# Side-chain substitutions in an antibody against a DUF5783 family protein

The target, a DUF5783 family protein from Halomicroarcula laminariae: MTDFDPEQFEDKYANYFPQLQKAYQQAFEVMNDRYDSELVHAIDQQILNESEPFYDDDQGFYVELPESPVDRLTAIIVDDEKLSTVLEEYVGQIETELHDIFGVER

The starting antibody Fv: VH: EVQLVESGGGLVQPGGSLRLSCAASGFTFKRNVAHWVRQAPGKGLEWVASIILKEQPAYYADSVKGRFTISADTSKNTAYLQMNSLRAEDTAVYYCARRRLRVSGDSYLKYWGQGTLVTVSS VL: DIQMTQSPSSLSASVGDRVTITCRASQSIGDALAWYQQKPGKAPKLLIYSADILESGVPSRFSGSRSGTDFTLTISSLQPEDFATYYCQQNFYFWLTFGEGTKVEIK

This is the structural model for those sequences.
Amino acid sequence: MTDFDPEQFEDKYANYFPQLQKAYQQAFEVMNDRYDSELVHAIDQQILNESEPFYDDDQGFYVELPESPVDRLTAIIVDDEKLSTVLEEYVGQIETELHDIFGVER
Amino acid sequence: EVQLVESGGGLVQPGGSLRLSCAASGFTFKRNVAHWVRQAPGKGLEWVASIILKEQPAYYADSVKGRFTISADTSKNTAYLQMNSLRAEDTAVYYCARRRLRVSGDSYLKYWGQGTLVTVSS
Amino acid sequence: DIQMTQSPSSLSASVGDRVTITCRASQSIGDALAWYQQKPGKAPKLLIYSADILESGVPSRFSGSRSGTDFTLTISSLQPEDFATYYCQQNFYFWLTFGEGTKVEIK
């Protein structure tokens, strides 16, 4: 657990890069155990590599996705509804890992 | 194919200035990081400065703080290094290296330019 | 900040030799370490990332390993094209830290 300072998160890559990396890695491991590995890798590499973690005092941590995230997946053929469901779960898992790592209540 | 092209090196007197450029082609990620890494003759690699192209926070090695300014034109996928108050010890080949800005995935330096030589001599 | 202590600074070896280069991080960085090869007049080339994963196109004679904060690059049977300088680099933090380099020369 890392002492979290919201003002330091404004420069998150200088101050918290290892923690951000850990959150994404731990979320990947959870999702990779839950779903098809090829699908989870494709989501990570084609969609989530353009995502951005943010923090808000009222909402806590949240992840912003790139525009048209479903359309970015080209490495594997998957039903759009399944992709949207798995992506939503994956984003939720990243947000959970961020709260846990930084010790922030939801 | 990703290509990085540095330019702007040359011979300059101590106290002078140079502006280096690092133009990228084939690099399709808007969230990427440009690093400048230098290598003095016969010496190892030394990190100089970094910038995140989209958000544009910049970071500097202590040896260049206050003298060098890194900047970027995100629309051209180009990073710049303005070098002021140059000293003999700044003589080096200056490499541009790029990686995607990632919170997951590829954080290592796969893409390097061929370097541009900066010589600071009276 | 993290300091990367690389050893040896140079070594002489013959084609076919097994070569081992070490790099020690001054604090824990997990597997966040890369190895680069640099030939004279050329930019560095990525060999290994995440401590032990070979970059695409890198020959299998190269391998990496980690024990705590100690990292090792091994060339199992040195080839003529492997005479170069090798650098480790931490990517645990956003900014870069390189080892001092190891020059591998022909005996």
């Amino acid at each position: 657990m890392t002492d979290f300072d919201p003002e330091q998160f404004e420069d998150k890559y200088a101050n918290y890069f290892p923690q951000l990396q850990k959150a994404y890695q731990q979320a990947f491991e959870v999702m990779n155990d839950r779903y098809d590995s090829e699908l989870v890798h494709a989501i990570d590499q084609q969609i989530l590599n353009e995502s951005e973690p943010f923090y808000d005092d009222d909402q806590g941590f949240y992840v912003e996705l790139p525009e048209s995230p479903v359309d970015r997946l080209t490495a594997i053929i998957v039903d759009d509804e399944k992709l949207s469901t798995v992506l939503e779960e994956y984003v939720g898992q990243i947000e959970t890992e961020l709260h846990d790592i930084f010790g922030v209540e939801r | 194919e990703v290509q990085l092209v540095e330019s702007g090196g040359g011979l300059v007197q101590p106290g002078g200035s140079l502006r280096l450029s690092c133009a990228a082609s084939g690099f399709t990620f808007k969230r990427n990081v440009a690093h400048w890494v230098r290598q003095a003759p016969g010496k190892g690699l030394e990190w100089v400065a970094s910038i995140i192209l989209k958000e544009q926070p910049a970071y500097y090695a202590d040896s260049v703080k206050g003298r060098f300014t890194i900047s970027a034109d995100t629309s051209k996928n180009t990073a710049y290094l303005q070098m002021n108050s140059l000293r003999a010890e700044d003589t080096a080949v200056y490499y541009c290296a790029r990686r995607r800005l990632r919170v997951s995935g590829d954080s290592y330096l796969k893409y390097w330019g061929q370097g541009t030589l900066v010589t600071v001599s009276s | 900040d993290i300091q990367m202590t690389q050893s040896p600074s140079s070594l002489s070896a013959s084609v076919g030799d097994r070569v081992t280069i070490t790099c020690r991080a001054s604090q824990s960085i997990g597997d966040a370490l890369a190895w680069y090869q640099q030939k004279p007049g050329k930019a560095p080339k990525l060999l290994i990332y995440s401590a032990d994963i070979l970059e695409s196109g890198v020959p299998s004679r190269f391998s990496g390993s980690r024990s705590g904060t100690d990292f090792t690059l091994t060339i199992s049977s040195l080839q003529p094209e492997d005479f170069a300088t090798y650098y480790c680099q931490q990517n645990f933090y956003f900014w870069l830290t390189f080892g001092e380099g190891t020059k591998v020369e022909i005996k």

The site was largely helical, with an aromatic and nonpolar stretch (Tyr13, Ala14, Phe17, Pro18, Leu20, Tyr24) and a polar, acidic one (Asp44, Asn49, Glu50, Glu52). CDR-H2 and CDR-L3 lay against the first, CDR-H1 met the second, and CDR-H3 reached both. Antibody residues are marked HC (heavy chain) or LC (light chain) and numbered sequentially along each chain; unmarked residues belong to the target.

All structures were modeled, and every statement about binding is a prediction drawn from those models, not a measurement.

## Mutant 1

HC R31N/Y59L was predicted to weaken binding greatly relative to the starting design. HC Arg31 had formed a salt bridge with Glu52 and a hydrogen bond to the Glu50 backbone, while HC Tyr59 had hydrogen-bonded to Asp11 and rested on Ala14. The mutant could not be placed reliably. Asparagine lacks arginine's charge and reach, and leucine has no hydroxyl, so either loss may have mattered.

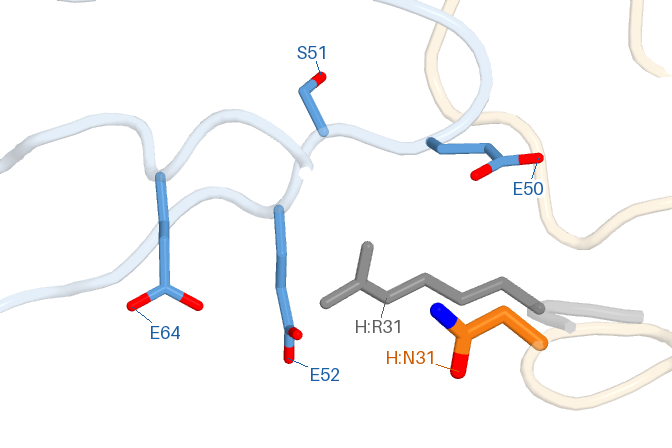
HC R31N near target Glu50, Glu52 and Glu64, with the old side chain gray, the new one orange and target residues blue. These views use one predicted model apiece and draw its polar contacts as dashes; some don't hold up in repeat predictions, and the text doesn't count them.

## Mutant 2

HC F29Y/S107N left predicted affinity essentially unchanged. HC Phe29 had packed against Asn49 and Glu50, whereas tyrosine only grazed Glu50. In CDR-H3, HC Ser107 had brushed Gln21, and the larger asparagine settled against Phe17. A small loss and a small gain may have canceled. Neither substitution was kept.

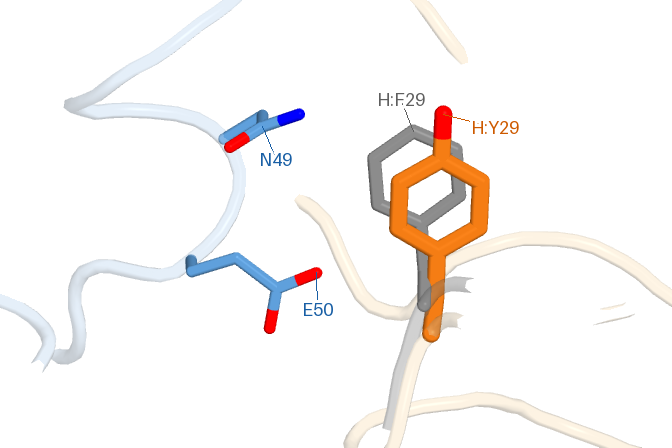
HC F29Y beside target Asn49 and Glu50.

## Mutant 3

HC R31N/LC F92Q was computed to be unfavorable, and its binding mode was uncertain. The arginine that paired with Glu52 was again removed, this time along with the LC Phe92 ring that lay on Pro18. Aromatic faces stack well on proline, and a polar glutamine would probably be a poor replacement.

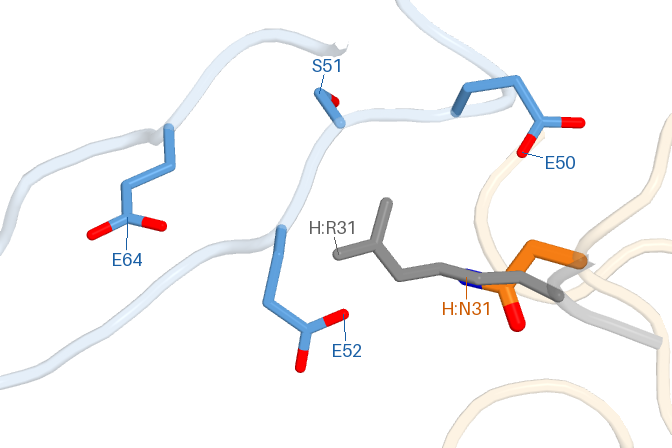
HC R31N with target Glu50, Ser51, Glu52 and Glu64.

## Mutant 4

With HC F29W/LC F94V, predicted affinity decreased sharply. LC Phe94 of CDR-L3 had packed against both Tyr13 and Phe17, a span that valine may be too short to cover. Tryptophan also added bulk where HC Phe29 had met Asn49 and Glu50. No dependable model emerged to distinguish these effects.

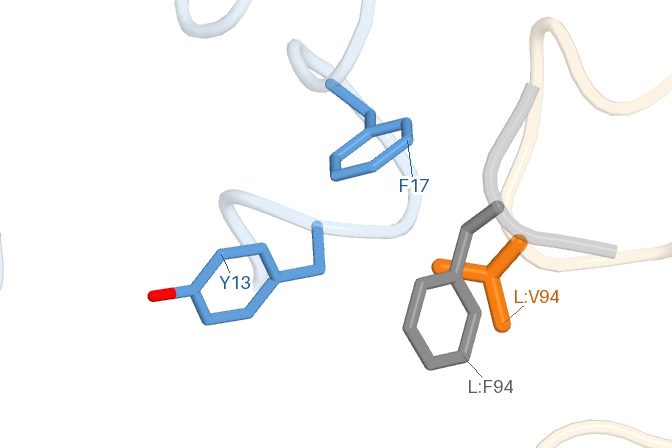
LC F94V near target Tyr13 and Phe17, with the mutant overlaid on the earlier design's pose.

## Mutant 5

HC R31Y/I52L was far inferior by the score and gave no trustworthy complex. Tyrosine can donate a hydrogen bond but cannot replace the salt bridge from HC Arg31 to Glu52. HC Ile52 of CDR-H2 had leaned on Tyr13, and leucine, although equal in size, branches differently and may have fitted less well.

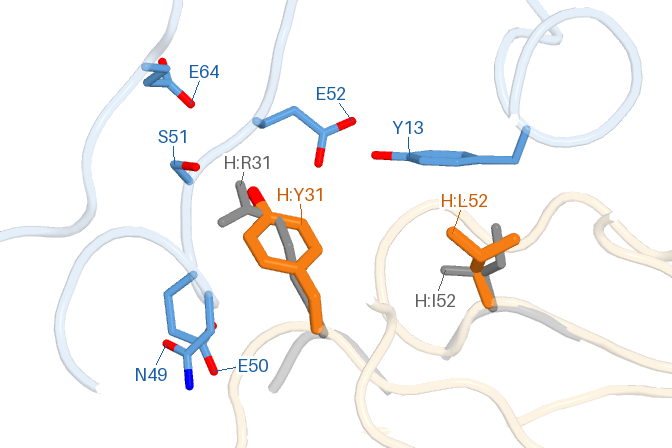
HC R31Y/I52L overlaid on the earlier design's pose, with target Tyr13, Glu50 and Glu52.

## Mutant 6

A large drop in predicted affinity followed HC F29L/LC F94W. The model was too uncertain to show what replaced the contacts of HC Phe29 with Asn49 and Glu50, or of LC Phe94 with Tyr13 and Phe17. Both a smaller and a larger residue had now fared poorly at LC 94. This suggested a space sized for phenylalanine, although each mutant also altered HC 29.

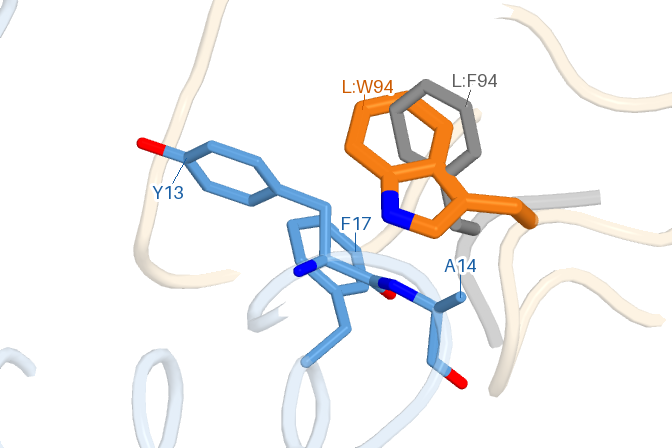
LC F94W placed on the earlier design's pose, near target Tyr13, Ala14 and Phe17.

## Mutant 7

HC I52Y/Y59F was computed to be strongly unfavorable, leaving its position on the target unresolved. A bulky ring replaced the compact HC Ile52 against Tyr13 and may have crowded it. Phenylalanine preserved the ring of HC Tyr59 but removed the hydroxyl suited to bonding with Asp11.

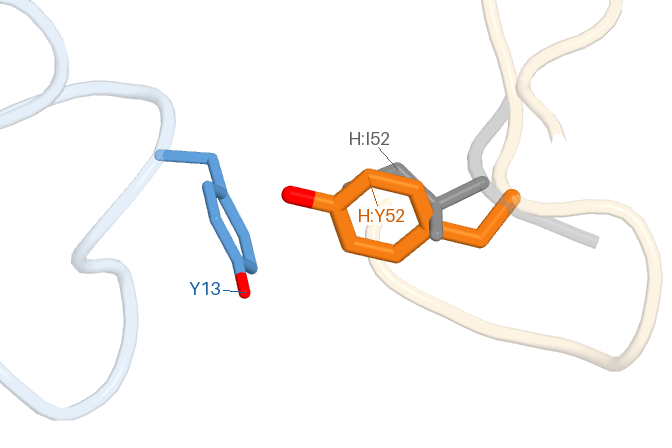
HC I52Y beside target Tyr13, superimposed on the earlier design's pose.

## Mutant 8

HC I52T/V103I was predicted to weaken binding severely, and no reliable new contacts could be assigned. Threonine retained the branching of HC Ile52 but offered Tyr13 less nonpolar surface. HC Val103 of CDR-H3 had nestled among Leu20, Gln21 and Tyr24, where even one extra carbon might have been hard to accommodate.

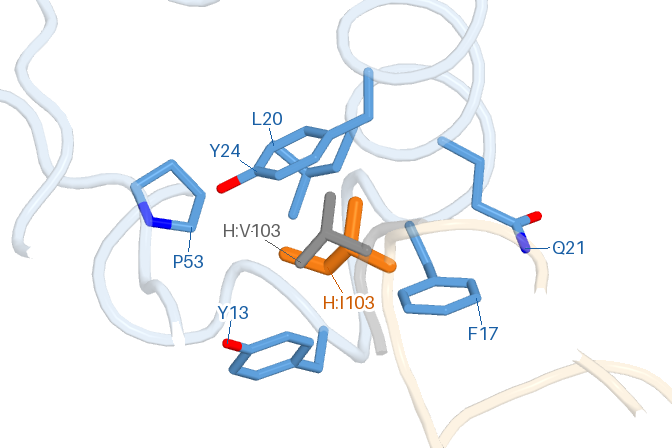
HC V103I among target Tyr13, Leu20, Gln21 and Tyr24.

## Mutant 9

HC Y59V/LC Y93L scored as markedly inferior, without a convincing bound structure. Two tyrosines became aliphatic: HC Tyr59, which had contacted Asp11 and Ala14, and LC Tyr93, which had lain on Pro18. All three replacements at HC 59 lacked a hydroxyl, consistent with a role for the Asp11 hydrogen bond, though none was tested alone.

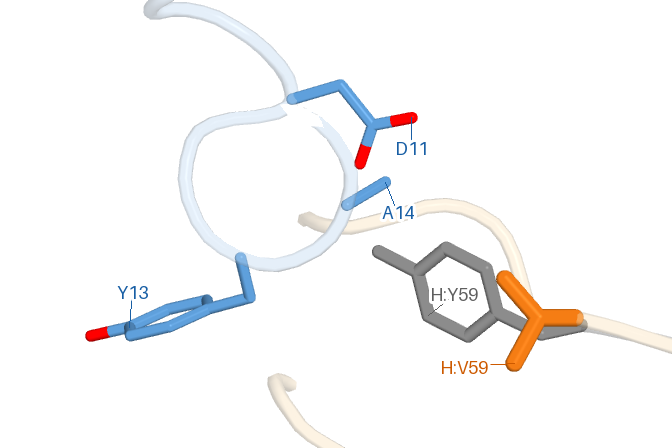
HC Y59V set onto the earlier design's pose, near target Asp11, Tyr13 and Ala14.

## Mutant 10

Predicted affinity decreased with HC R99N/R100T. HC Arg99 had made only a glancing contact with Phe17, while HC Arg100 had packed against Asn49. The mutant's placement was doubtful, but removing two positive charges from CDR-H3 plausibly reduced its attraction to this acidic target.

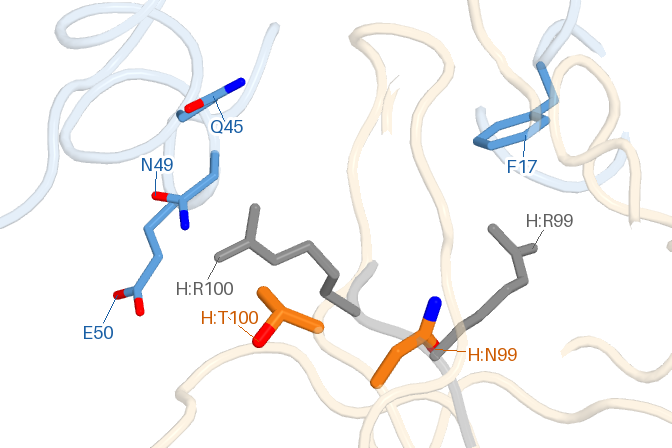
HC R99N/R100T with target Phe17, Gln45, Asn49 and Glu50.

## Mutant 11

HC V103P/G105L was predicted to strengthen binding. HC Pro103 kept valine's contacts with Gln21 and Tyr24 but not Leu20, and neighboring HC Arg102 gained packing on Tyr24. Neither glycine nor leucine at HC 105 touched the target consistently. Both substitutions restrict backbone freedom, so they may have steadied CDR-H3 in a useful shape. The pair was carried forward as the best design so far.

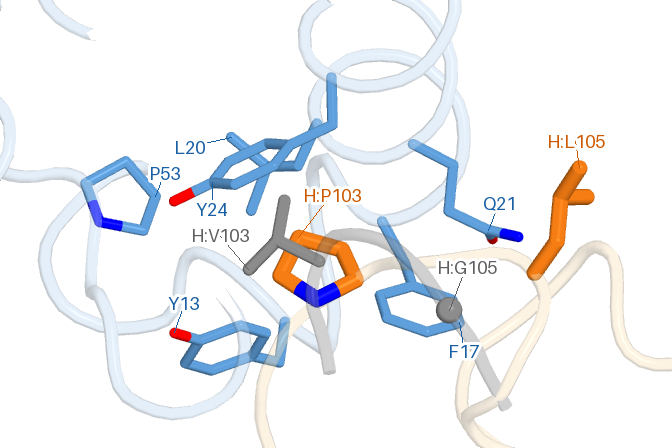
HC V103P/G105L with target Tyr13, Leu20, Gln21 and Tyr24.

## Mutant 12

HC F29N/R31G was inferior by the score to mutant 11. There, HC Arg31 had hydrogen-bonded to Glu50 and formed salt bridges with Glu52 and Glu64; glycine made no lasting contact. HC Asn29 merely skimmed Glu50, against which phenylalanine had packed, and HC Lys30 lost its backbone hydrogen bond to the same residue. New packing of HC Leu105 on Phe28 apparently could not offset the loosening of CDR-H1.

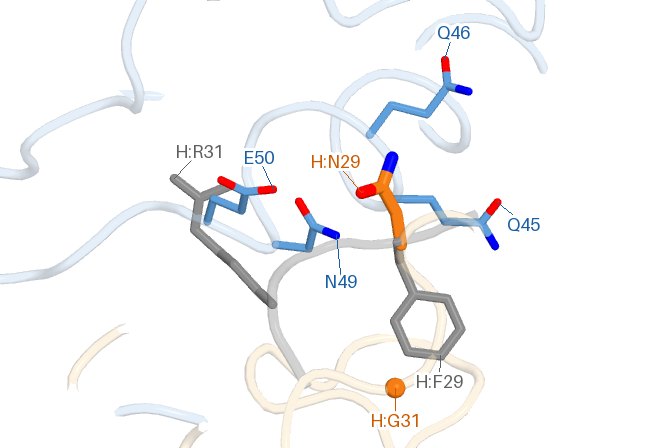
HC F29N/R31G near target Asn49 and Glu50, with the old binder overlaid on the new pose.

## Mutant 13

HC R99F/LC N91K was computed to be highly unfavorable and yielded no credible binding mode. HC Arg99 and LC Asn91 had both lightly touched Phe17, the latter also reaching Gln21. Such marginal contacts did not explain so large an effect, though the new side chains may have disturbed packing between CDR-H3 and CDR-L3.

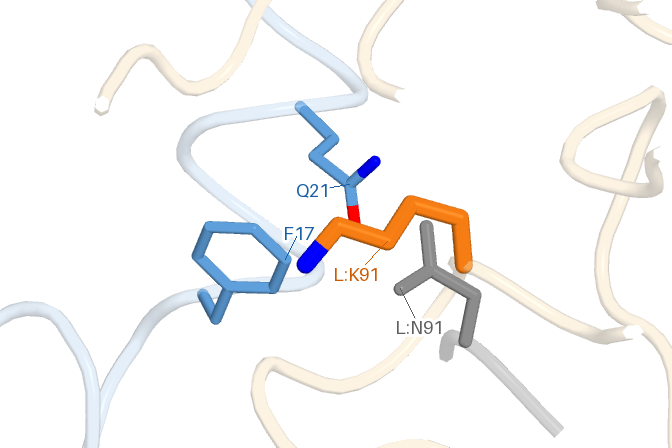
LC N91K beside target Phe17 and Gln21.

## Mutant 14

For HC F29K/LC Y93H, predicted affinity fell steeply and the complex was poorly defined. HC Phe29 had packed on Glu50, and lysine's complementary charge did not rescue the mutant. Histidine offered Pro18 a smaller, more polar ring than LC Tyr93 had. Lost aromatic surface at either position could have been responsible.

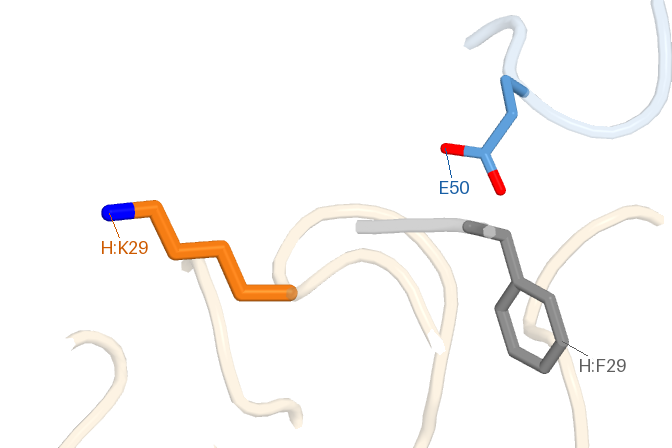
HC F29K near target Glu50, shown on the earlier design's pose.

## Mutant 15

HC P103R/LC F94W was predicted to weaken binding substantially, with no dependable structure to inspect. A long, charged arginine replaced the compact HC Pro103 against Gln21 and Tyr24. Together with the isoleucine mutant, this hinted at limited room there. However, tryptophan at LC 94, facing Tyr13 and Phe17, had already accompanied a large decline and might account for this one.

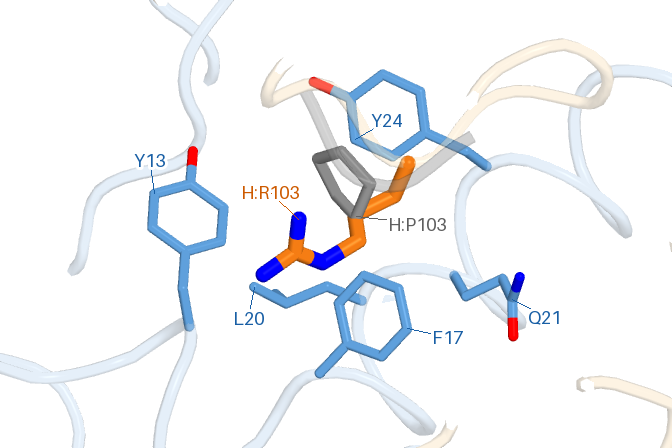
HC P103R among target Tyr13, Phe17, Gln21 and Tyr24.

## Mutant 16

HC R102T/LC D31Y increased predicted affinity greatly over mutant 11. HC Arg102 had lain against Tyr24 and Asn49; the shorter threonine kept the Asn49 contact and hydrogen-bonded to the Leu48 backbone. In CDR-L1, LC Asp31 had made no steady contact, and tyrosine just reached Gln25 and Glu29.

The antibody also shifted on the target. HC Arg100 gained a salt bridge with Glu50, HC Pro103 packed on Pro53, and HC Ser104 packed on Tyr24. HC Arg31 lost a backbone hydrogen bond to Glu50, while HC Glu55 moved away from the like-charged Glu52. A smaller HC 102 may have let CDR-H3 sit closer, and removing the aspartate may have eased repulsion. Both substitutions were retained in the best design so far.

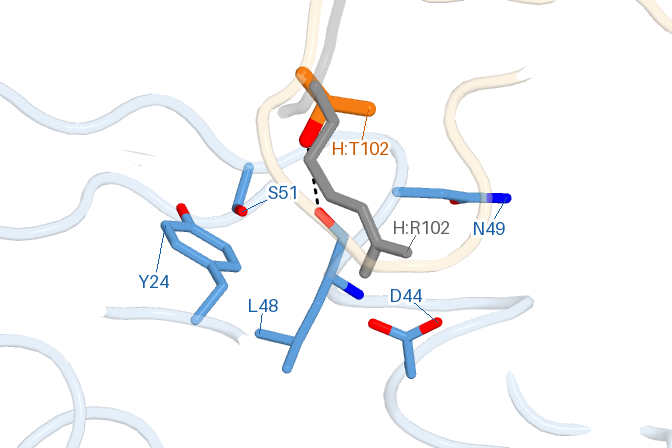
HC R102T with target Tyr24, Asp44, Leu48 and Asn49.

## Mutant 17

HC N32S/P57A was computed to be favorable relative to mutant 16, and both substitutions were kept. Neither position contacted the target steadily, before or after. Elsewhere, HC Leu105 and LC Tyr31 gained packing on Gln25, and LC Ile53 on Phe28. Contacts of HC Arg31 with Glu52 and HC Tyr59 with Ala14 disappeared, as did a hydrogen bond from LC Asn91 to Gln21. Any benefit was presumably indirect, perhaps through the shapes of CDR-H1 and CDR-H2.

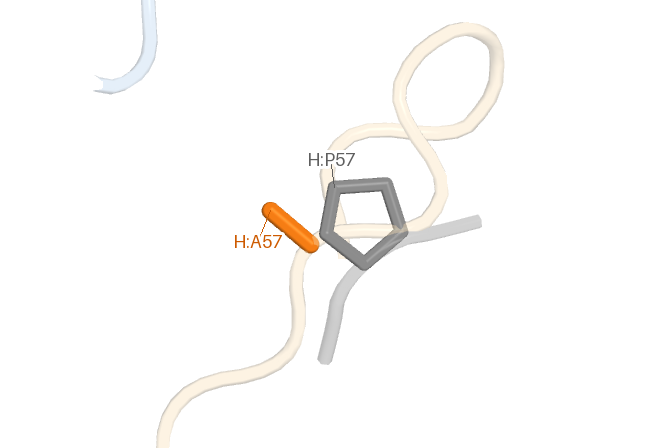
HC P57A, with the old binder overlaid on the new pose and no target residue close enough to be drawn.

## The resulting design and what the target favors

Mutant 17 was the best design overall, with a confidently modeled interface and far higher predicted affinity than the start. It carried HC N32S/P57A/R102T/V103P/G105L and LC D31Y.

Final sequence: VH: EVQLVESGGGLVQPGGSLRLSCAASGFTFKRSVAHWVRQAPGKGLEWVASIILKEQAAYYADSVKGRFTISADTSKNTAYLQMNSLRAEDTAVYYCARRRLTPSLDSYLKYWGQGTLVTVSS VL: DIQMTQSPSSLSASVGDRVTITCRASQSIGYALAWYQQKPGKAPKLLIYSADILESGVPSRFSGSRSGTDFTLTISSLQPEDFATYYCQQNFYFWLTFGEGTKVEIK

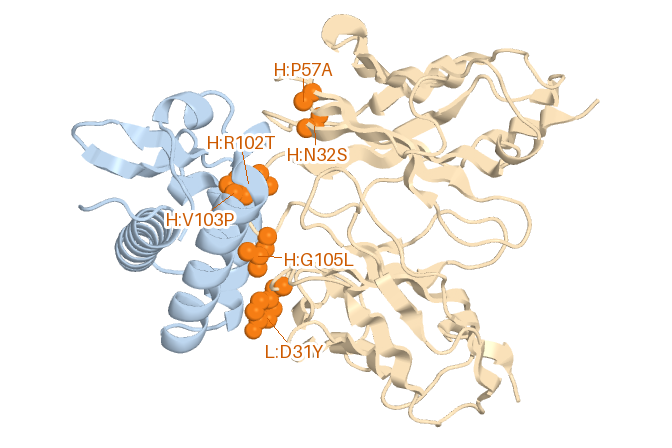
The whole final complex, with the target pale blue, the binder pale orange and side chains that differ from the start as orange spheres.

The predictions favored an interface centered on CDR-H3, with compact residues at HC 102 and 103. HC Thr102 hydrogen-bonded to the Asn49 backbone in the final model, and HC Pro103 fitted among Tyr13, Leu20, Tyr24 and Pro53. Nonpolar HC Leu101 covered Tyr13, and HC Leu105 reached Gln25, Phe28 and Asp44. Along the polar edge, HC Arg100 paired with Glu50 and HC Asp106 hydrogen-bonded to Asn49.

On the light chain, the models favored aromatic rings: LC Phe92 and LC Tyr93 on Pro18, LC Phe94 on Phe17, and LC Tyr31 against Gln25 and Glu29. Arginine remained the preferred residue at HC 31, although it ended up against Tyr13, so its original salt bridge was not a fixed requirement.

The predictions argued against enlarging HC 103, resizing LC Phe94, stripping arginines from HC 31, 99 or 100, and replacing HC Ile52 or HC Tyr59. At HC 29, only tyrosine appeared in a mutant that held its ground. Because every substitution came with a partner, these preferences are inferences from pairs, and several rest on the interface as it stood before the antibody shifted.